# Refining a nanobody against a bAvd-like domain

The target was a bAvd-like domain-containing protein from Chroococcales, and the sequence used may be just one domain of it. The binding site lay across helices, on a surface where leucines, isoleucines and aromatic residues mixed with glutamates and glutamines.

Target sequence: MLGNLIIKELYNLLDQLITAQYAKNKLSYLEPLNGRLQVMRYQTRLLFDFGLVSQKRYQYASQLINEIGRELGGWIKSQQGKKGQK

Starting nanobody (VHH): QVQLVESGGGLVQAGGSLRLSCTASGRDARSLHMAWFRQAPGKERDRVSAIIRTGFLIWYHDSVKGRFTISRDNAKNTVYLQMNSLKPEDTAVYYCAAVHGILRAVLGGYSYWGQGTQVTVSS

Predicted complex (target, then binder):
């Protein structure tokens, strides 16, 4: 039941990343999404600690959040390196 | 370094079913986010469905939602597309595609492609 909330929030975050691809100033979209991802990490842990999601669903959600975080961080760095060119 | 092999295409009457398979091999094949694309004659290649490496998130194009089901068996490095209630409009070459990065997968930037398998739906 509450595991579906985690999935819904993940889909919403991924939709916003798609939107950021088309933005003129990508950093203004990406940096807030990084903050939201950290909130999602905390919320997912709270659901697990309160026994509201299974260990398996927590593991899958955490692995995905970590993967997104690494790639989003790289994307942000890439955009910061692009100022003053192309 | 990654190879994708599709199978399961063929000729079927409208309303019928087919199951496509795509087996990945090569370096880091177990870390692949995978998708099915299709291309009809004279049309652009469109993403039909996608599944991340763990299977935790799945996506469907609206035109196939409710009729097609994507799944994966990570022990076999194989992704399946179960296609039910097939229509003549589903006639296309179906391609398996894969990529290692989740953002590339979301944004449609797949790196590896199979050879394609023909699906033909007759009325």
């Amino acid at each position: 039941m509450l595991g579906n909330l985690i999935i819904k929030e993940l889909y919403n975050l991924l939709d916003q990343l798609i939107t950021a691809q088309y933005a003129k100033n990508k950093l203004s979209y990406l940096e807030p999404l990084n903050g939201r991802l950290q909130v999602m990490r905390y919320q997912t842990r709270l659901l697990f600690d309160f026994g509201l999601v299974s260990q398996k669903r927590y593991q899958y959600a955490s692995q995905l959040i970590n993967e997104i975080g690494r790639e989003l961080g790289g994307w942000i760095k890439s955009q910061q390196g692009k100022k003053g060119q192309k | 370094q990654v190879q994708l092999v599709e199978s399961g295409g063929g000729l079927v009457q409208a309303g019928g079913s087919l199951r496509l398979s795509c087996t990945a091999s090569g370096r880091d094949a177990r870390s692949l986010h995978m998708a099915w694309f299709r291309q009809a004659p004279g049309k652009e290649r469109d993403r039909v469905s996608a599944i991340i490496r763990t299977g935790f998130l799945i996506w469907y194009h609206d035109s196939v939602k409710g009729r097609f089901t994507i799944s994966r068996d990570n022990a076999k490095n194989t992704v399946y597309l179960q296609m039910n209630s097939l229509k003549p409009e589903d006639t296309a070459v179906y391609y398996c595609a894969a990529v290692h990065g989740i953002l590339r997968a979301v944004l449609g930037g797949y790196s590896y492609w199979g050879q394609g398998t023909q699906v033909t739906v007759s009325s």

All structures and outcomes here came from computation, with nothing measured in the laboratory. Residues are numbered sequentially along each chain, not by an antibody scheme.

The starting nanobody gripped the helices mainly with CDR2 and CDR3, while its CDR1 residue His33 hydrogen-bonded to target Glu67. Each variant was built on and compared with the baseline, the best design up to that point. Replacements always refer to the binder.

## 1. I52D+T54N+L107F

In CDR2, Ile52 packed against target Leu64 and Thr54 against target Tyr60. In CDR3, Leu107 rested on target Ile18 and Gln21. The variant was far more likely to bind, by the model, and became the baseline.

Phe107 kept leucine's partners and also reached target Leu17 and Trp75. Asn54 stayed on Tyr60 and added a hydrogen bond to target Gln63, whereas Asp52 only grazed Leu64. Elsewhere, binder Phe56 gained contact with target Arg57, and binder Arg53 lost its salt bridge to Glu67. The broader nonpolar contact and the new hydrogen bond may both have helped, but their shares could not be separated.

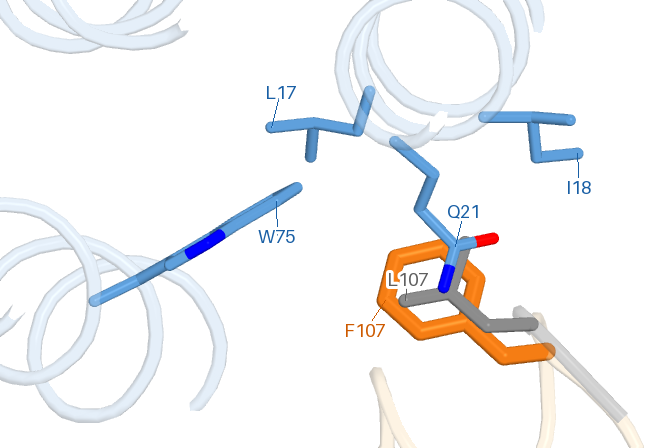
L107F beside target Leu17, Ile18, Gln21 and Trp75, with the old side chain gray, the new one orange and target residues blue. Throughout, dashed lines are the polar contacts of just the one model drawn; the text follows the consensus of the predictions, so the two can differ.

## 2. N54Y+F56V+I102A

Asn54 contacted target Tyr60 and Gln63, and Phe56 spread over target Ile6, Ile7, Leu10, Arg57, Tyr60 and Ala61. In CDR3, Ile102 packed on target Leu64, Glu67 and Ile68, with backbone hydrogen bonds to Glu67 and Glu71. Replacing all three was predicted to be very harmful.

No reliable pose emerged. Shrinking two hydrophobic side chains probably removed packing, though the bulky Tyr54 could also have interfered.

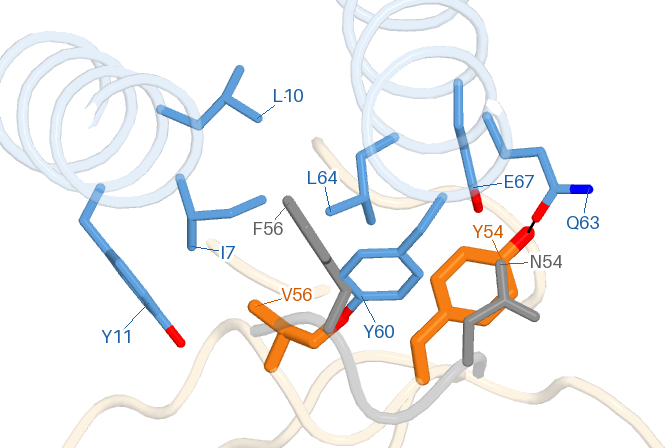
F56V and N54Y with nearby target residues, including Ile7, Leu10, Tyr60 and Gln63.

## 3. N54W+I102N

Here Asn54, the partner of target Tyr60 and Gln63, became tryptophan, and Ile102, lying on target Leu64 and Ile68, became asparagine. By the model, binding was much less likely.

The complex could not be placed with confidence. A polar amide is a poor match for aliphatic neighbours, and tryptophan may have been too large, so either could have been responsible.

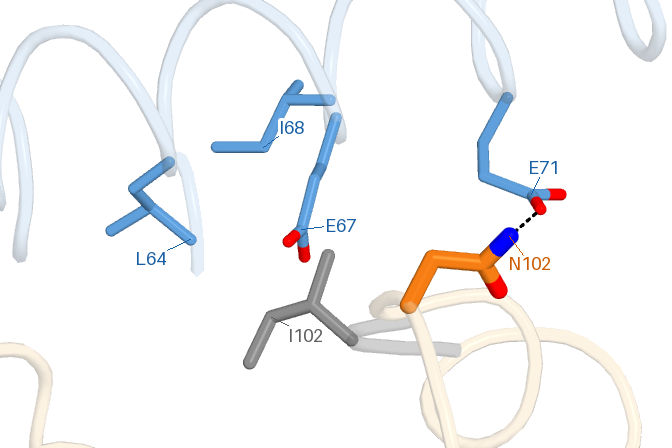
I102N among target Leu64, Glu67, Ile68 and Glu71.

## 4. F107T

Phe107 covered target Leu17, Ile18, Gln21 and Trp75. Threonine in its place was predicted to do severe harm.

Thr107 retained only Gln21. Binder Leu103 now packed on Trp75, apparently without making up the loss. This single replacement suggested that the phenyl ring's reach across the hydrophobic patch mattered.

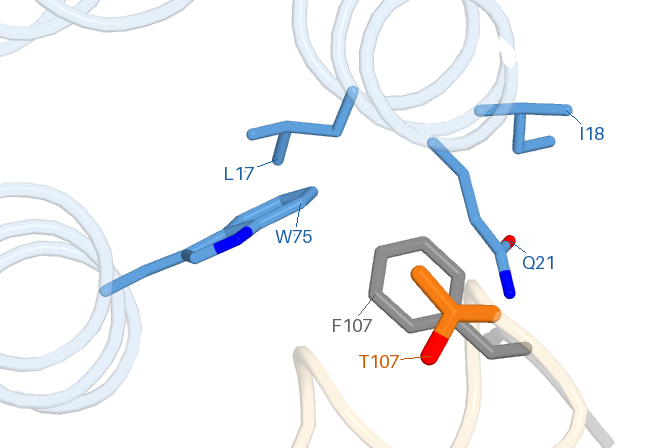
F107T facing target Leu17, Ile18, Gln21 and Trp75.

## 5. F56Q+L103E+F107H

Phe56 sat on the target patch around Ile7 and Tyr60, and Phe107 on the one around Ile18 and Trp75. Leu103 packed against target Glu71 and hydrogen-bonded to it through the backbone. The model rated this variant far less likely to bind.

It yielded no trustworthy pose. Both phenylalanines had become more polar, and Glu103 may have been repelled by Glu71.

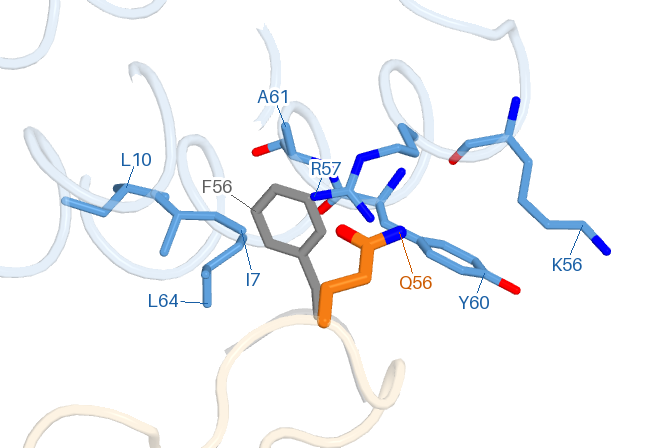
F56Q near target Ile7, Leu10, Arg57 and Tyr60, with the variant superimposed on the earlier design's pose.

## 6. I58T

Ile58 in CDR2 formed a backbone hydrogen bond with target Tyr11. Threonine was predicted to be harmless but no real gain, so the baseline stood.

The bond survived, as one would expect when the main chain makes the contact. Binder Arg53 regained its salt bridge with target Glu67 but also came near the like-charged target Arg70.

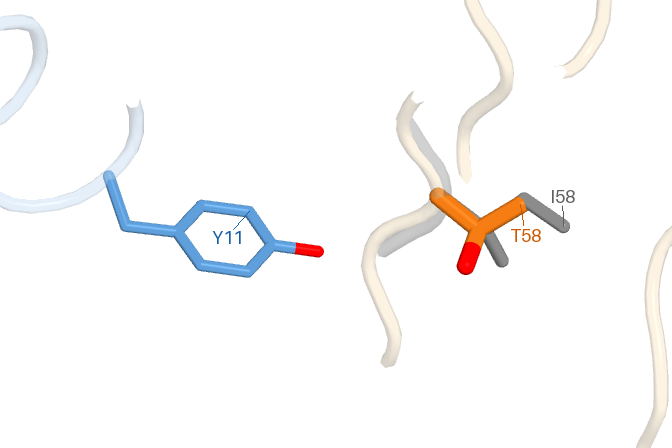
I58T next to target Tyr11.

## 7. F107Y

This replacement added a hydroxyl to the ring that lay against target Leu17, Ile18, Gln21 and Trp75. The predicted effect was strongly harmful.

Tyr107 held Ile18 and Gln21 but lost Leu17 and Trp75. An aromatic ring alone was evidently not enough, perhaps because the hydroxyl was hard to accommodate against nonpolar side chains.

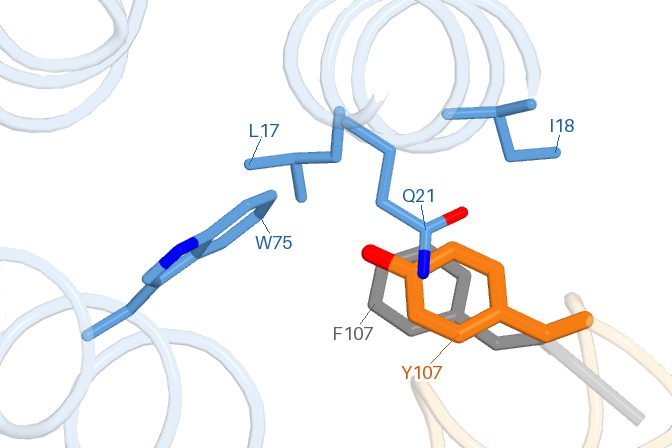
F107Y with target Leu17, Ile18, Gln21 and Trp75.

## 8. H33L+F107S

His33 supplied a hydrogen bond to target Glu67, while Phe107 occupied the patch around target Ile18 and Trp75. With both replaced, the nanobody was much less likely to bind, by the model.

Its position on the target was left uncertain. Leucine's side chain cannot hydrogen-bond, and serine offers little surface for packing, so two separate contacts were probably compromised.

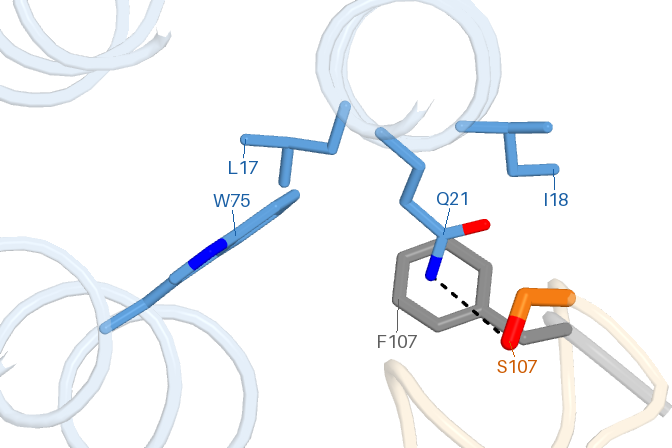
F107S in relation to target Leu17, Ile18, Gln21 and Trp75.

## 9. F107S

Serine now replaced Phe107, the partner of target Leu17, Ile18, Gln21 and Trp75, with His33 intact. This was predicted to be harmful.

Ser107 merely brushed Gln21, and binder Phe56 lost target Arg57. Binder Arg53 paired with Glu67 while approaching Arg70. Lost packing again seemed the likely cause, although the contacts did not explain why serine cost less than threonine or tyrosine. The steeper fall in variant 8 suggested that H33L had added harm of its own.

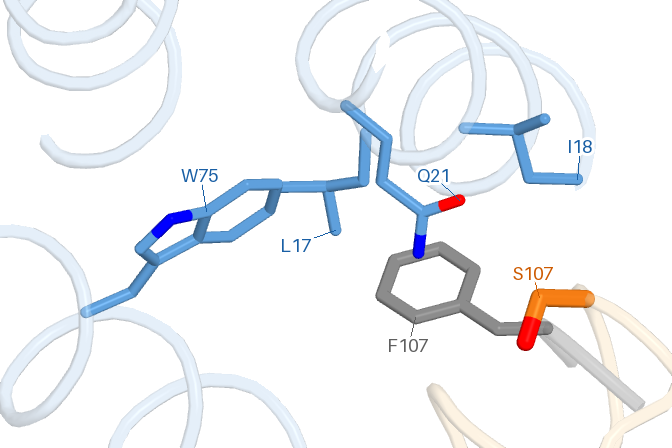
F107S, as a single replacement, opposite target Leu17, Ile18, Gln21 and Trp75.

## 10. N54L+L103Y+F107H

Asn54 hydrogen-bonded to target Gln63, Leu103 lay against target Glu71, and Phe107 spanned target Leu17 to Trp75. Together, their replacements made binding far less likely in the model.

No dependable pose was found. Leu54 could not keep the side-chain hydrogen bond, and His107 was smaller and more polar than phenylalanine. The effect of Tyr103 remained unknown.

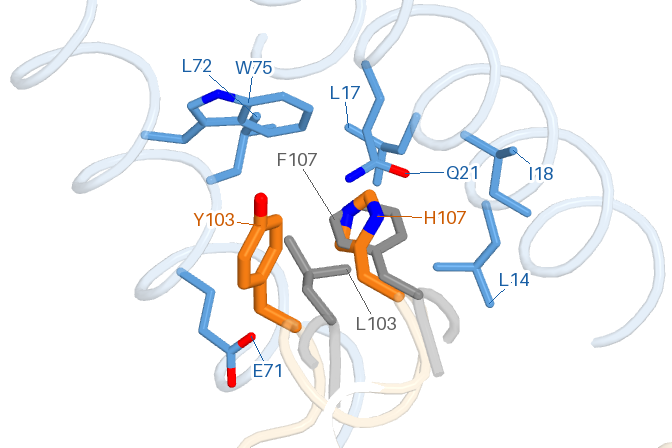
L103Y and F107H near target Leu17, Ile18, Glu71 and Trp75, with the variant overlaid on the earlier design's pose.

## 11. H33N+G101P+L103P

His33 bonded to target Glu67, Gly101 in CDR3 skimmed target Glu67 and Glu71, and the Leu103 backbone bonded to Glu71. The combination was predicted to be highly harmful.

The model settled on no convincing complex. Proline restricts the backbone and lacks an amide hydrogen, so two of them may have distorted the loop along Glu71. Asn33 may also have contributed.

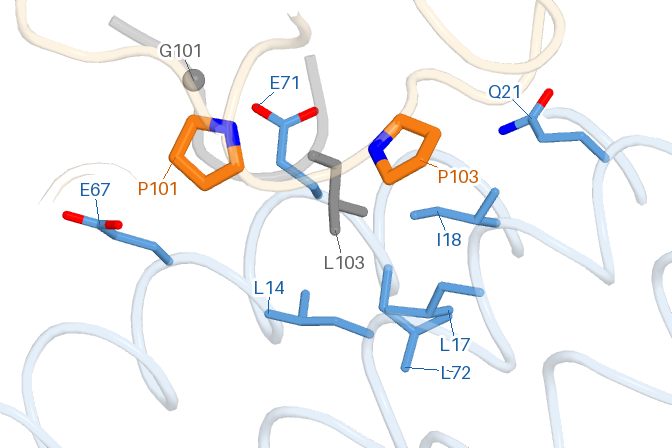
L103P and G101P with target residues including Glu67, Glu71 and Leu72.

## 12. R104N+G109R

In CDR3, Arg104 made only slight contact with target Glu71, and Gly109 had no consistent partner. The pair of replacements was predicted to be helpful and was carried into the new baseline.

Asn104 remained marginal, while Arg109 formed a hydrogen bond to target Gln21. Arginine's length and hydrogen-bond donors suit such a polar partner, but neither replacement had been tested alone.

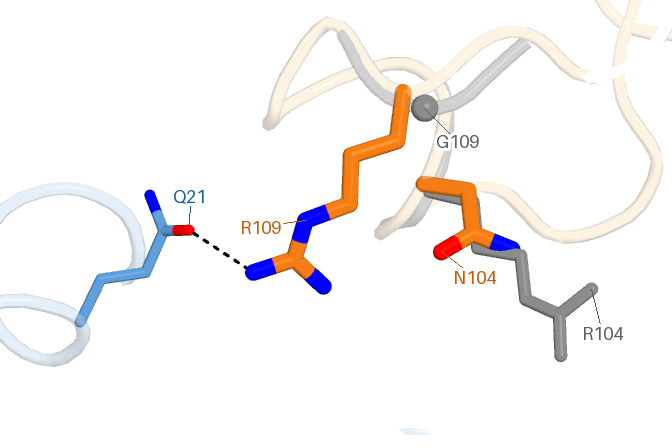
R104N and G109R, shown with target Gln21.

## 13. R109Y

Arg109, hydrogen-bonded to target Gln21, was exchanged for tyrosine. The variant was about as likely to bind as before, by the model, and arginine was kept.

Tyr109 scarcely met Gln21, while binder Arg53 regained its salt bridge to target Glu67 and binder Ile102 packed on target Glu71. The Gln21 bond therefore seemed dispensable, unless these contacts compensated for it.

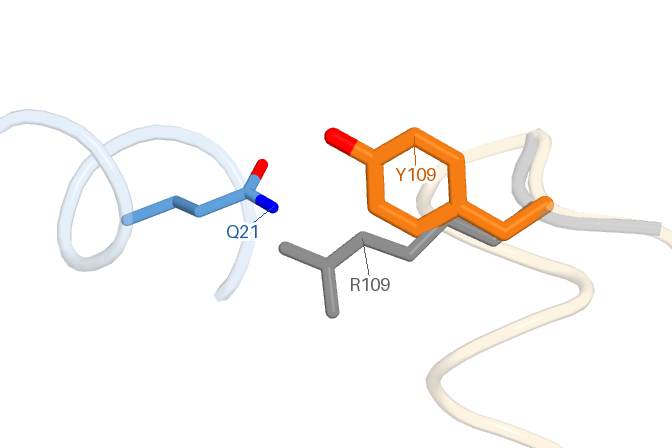
R109Y alongside target Gln21.

## 14. L103K

Leu103 engaged target Glu71 through packing and a backbone hydrogen bond. Lysine was predicted to be harmless, with no clear benefit, and was not adopted.

The nanobody took a different pose, in which Lys103 only lightly touched target Glu67, Ile68 and Glu71. A positive charge near glutamates thus did not guarantee a salt bridge, and the changed pose made the neutral result hard to interpret.

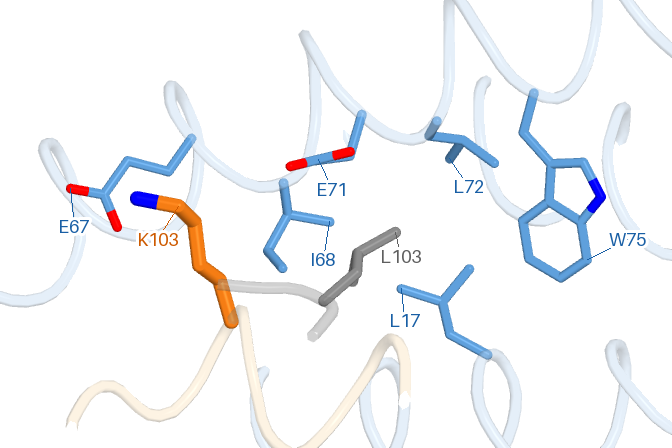
L103K near target Glu67, Ile68, Glu71 and Trp75.

## 15. L57S+G101I

Leu57 in CDR2 packed on target Tyr11 and Leu64, while Gly101 just reached target Glu67 and Glu71. The model found this variant considerably less likely to bind, a large setback.

The pose shifted. Ser57 kept Tyr11 and hydrogen-bonded to target Asp15 but lost Leu64, and Ile101 made no stable contact. Binder Arg47, Phe56 and Trp59 gained target Gln21, Tyr11 and Ile18, respectively, but His33 lost Glu67 and Asn54 lost Tyr60 and Gln63. Either reduced packing at position 57 or a β-branched residue at 101 could have unseated the nanobody.

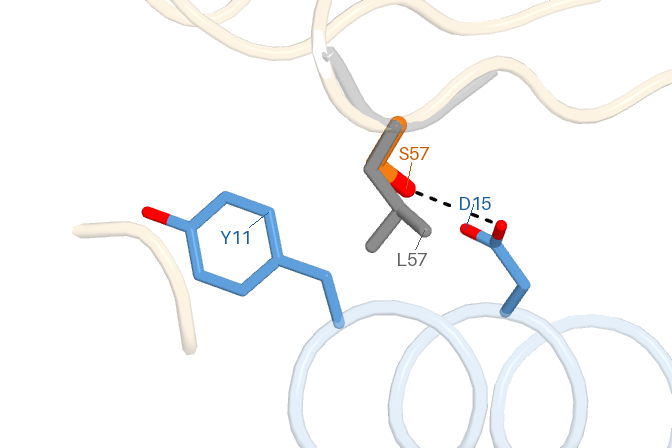
L57S with target Tyr11 and Asp15, the old binder superimposed on the new pose.

## 16. G101L

Gly101, at the fringe of target Glu67 and Glu71, became leucine. This variant was more likely to bind, by the model, and became the baseline.

Leu101 packed on Glu71, and binder Arg53 recovered its salt bridge to Glu67. Leucine probably filled space against the nonpolar stem of the glutamate. The contrast with isoleucine could reflect branching, but L57S confounded that comparison.

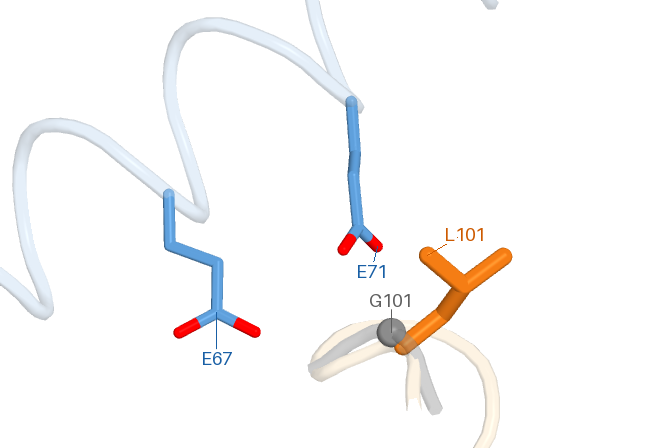
G101L beside target Glu67 and Glu71.

## The resulting design

Variant 16 was the best overall, carrying I52D+T54N+G101L+R104N+L107F+G109R. It was predicted to be far more likely to bind than the starting nanobody, and its interface was modelled with confidence.

Final sequence: QVQLVESGGGLVQAGGSLRLSCTASGRDARSLHMAWFRQAPGKERDRVSAIDRNGFLIWYHDSVKGRFTISRDNAKNTVYLQMNSLKPEDTAVYYCAAVHLILNAVFGRYSYWGQGTQVTVSS

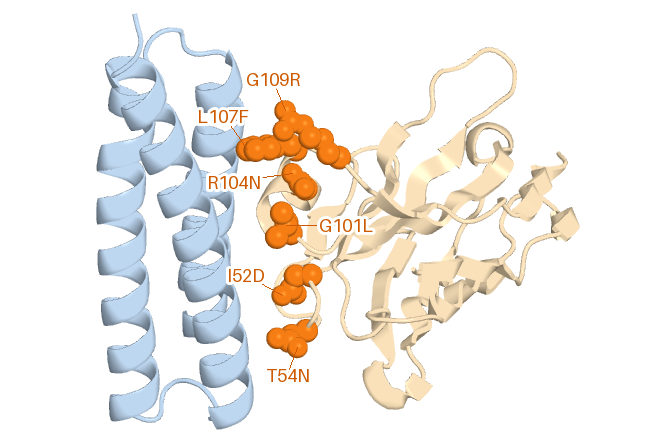
The final complex, with the target pale blue, the binder pale orange and side chains that differ from the start as orange spheres.

## What this target wants

The predictions favored broad hydrophobic packing supported by polar contacts. The clearest preference was for phenylalanine at binder position 107, against target Leu17, Ile18, Gln21 and Trp75. Serine, threonine and even tyrosine each fared worse there. Leucine was favored over glycine at 101, against target Glu71.

Binder Phe56 covered the target surface around Ile7 and Tyr60, Leu57 met Tyr11 and Leu64, and Ile102 met Leu64 and Ile68. Large nonpolar side chains appeared to suit these positions, although they were only replaced in combinations. Binder Val106, never varied, packed on target Leu14 and Ile18.

Polar support came from binder His33 and Arg53 at target Glu67, binder Asn54 at target Gln63, and backbone bonds from positions 102 and 103 to target Glu71. Position 58 tolerated threonine, 109 tolerated tyrosine, and 103 accepted lysine in an altered pose. The predictions argued against shrinking the hydrophobic anchors or making them polar and, less firmly, against bulky residues at 54, leucine at 33 and prolines in the CDR3 stretch along Glu71.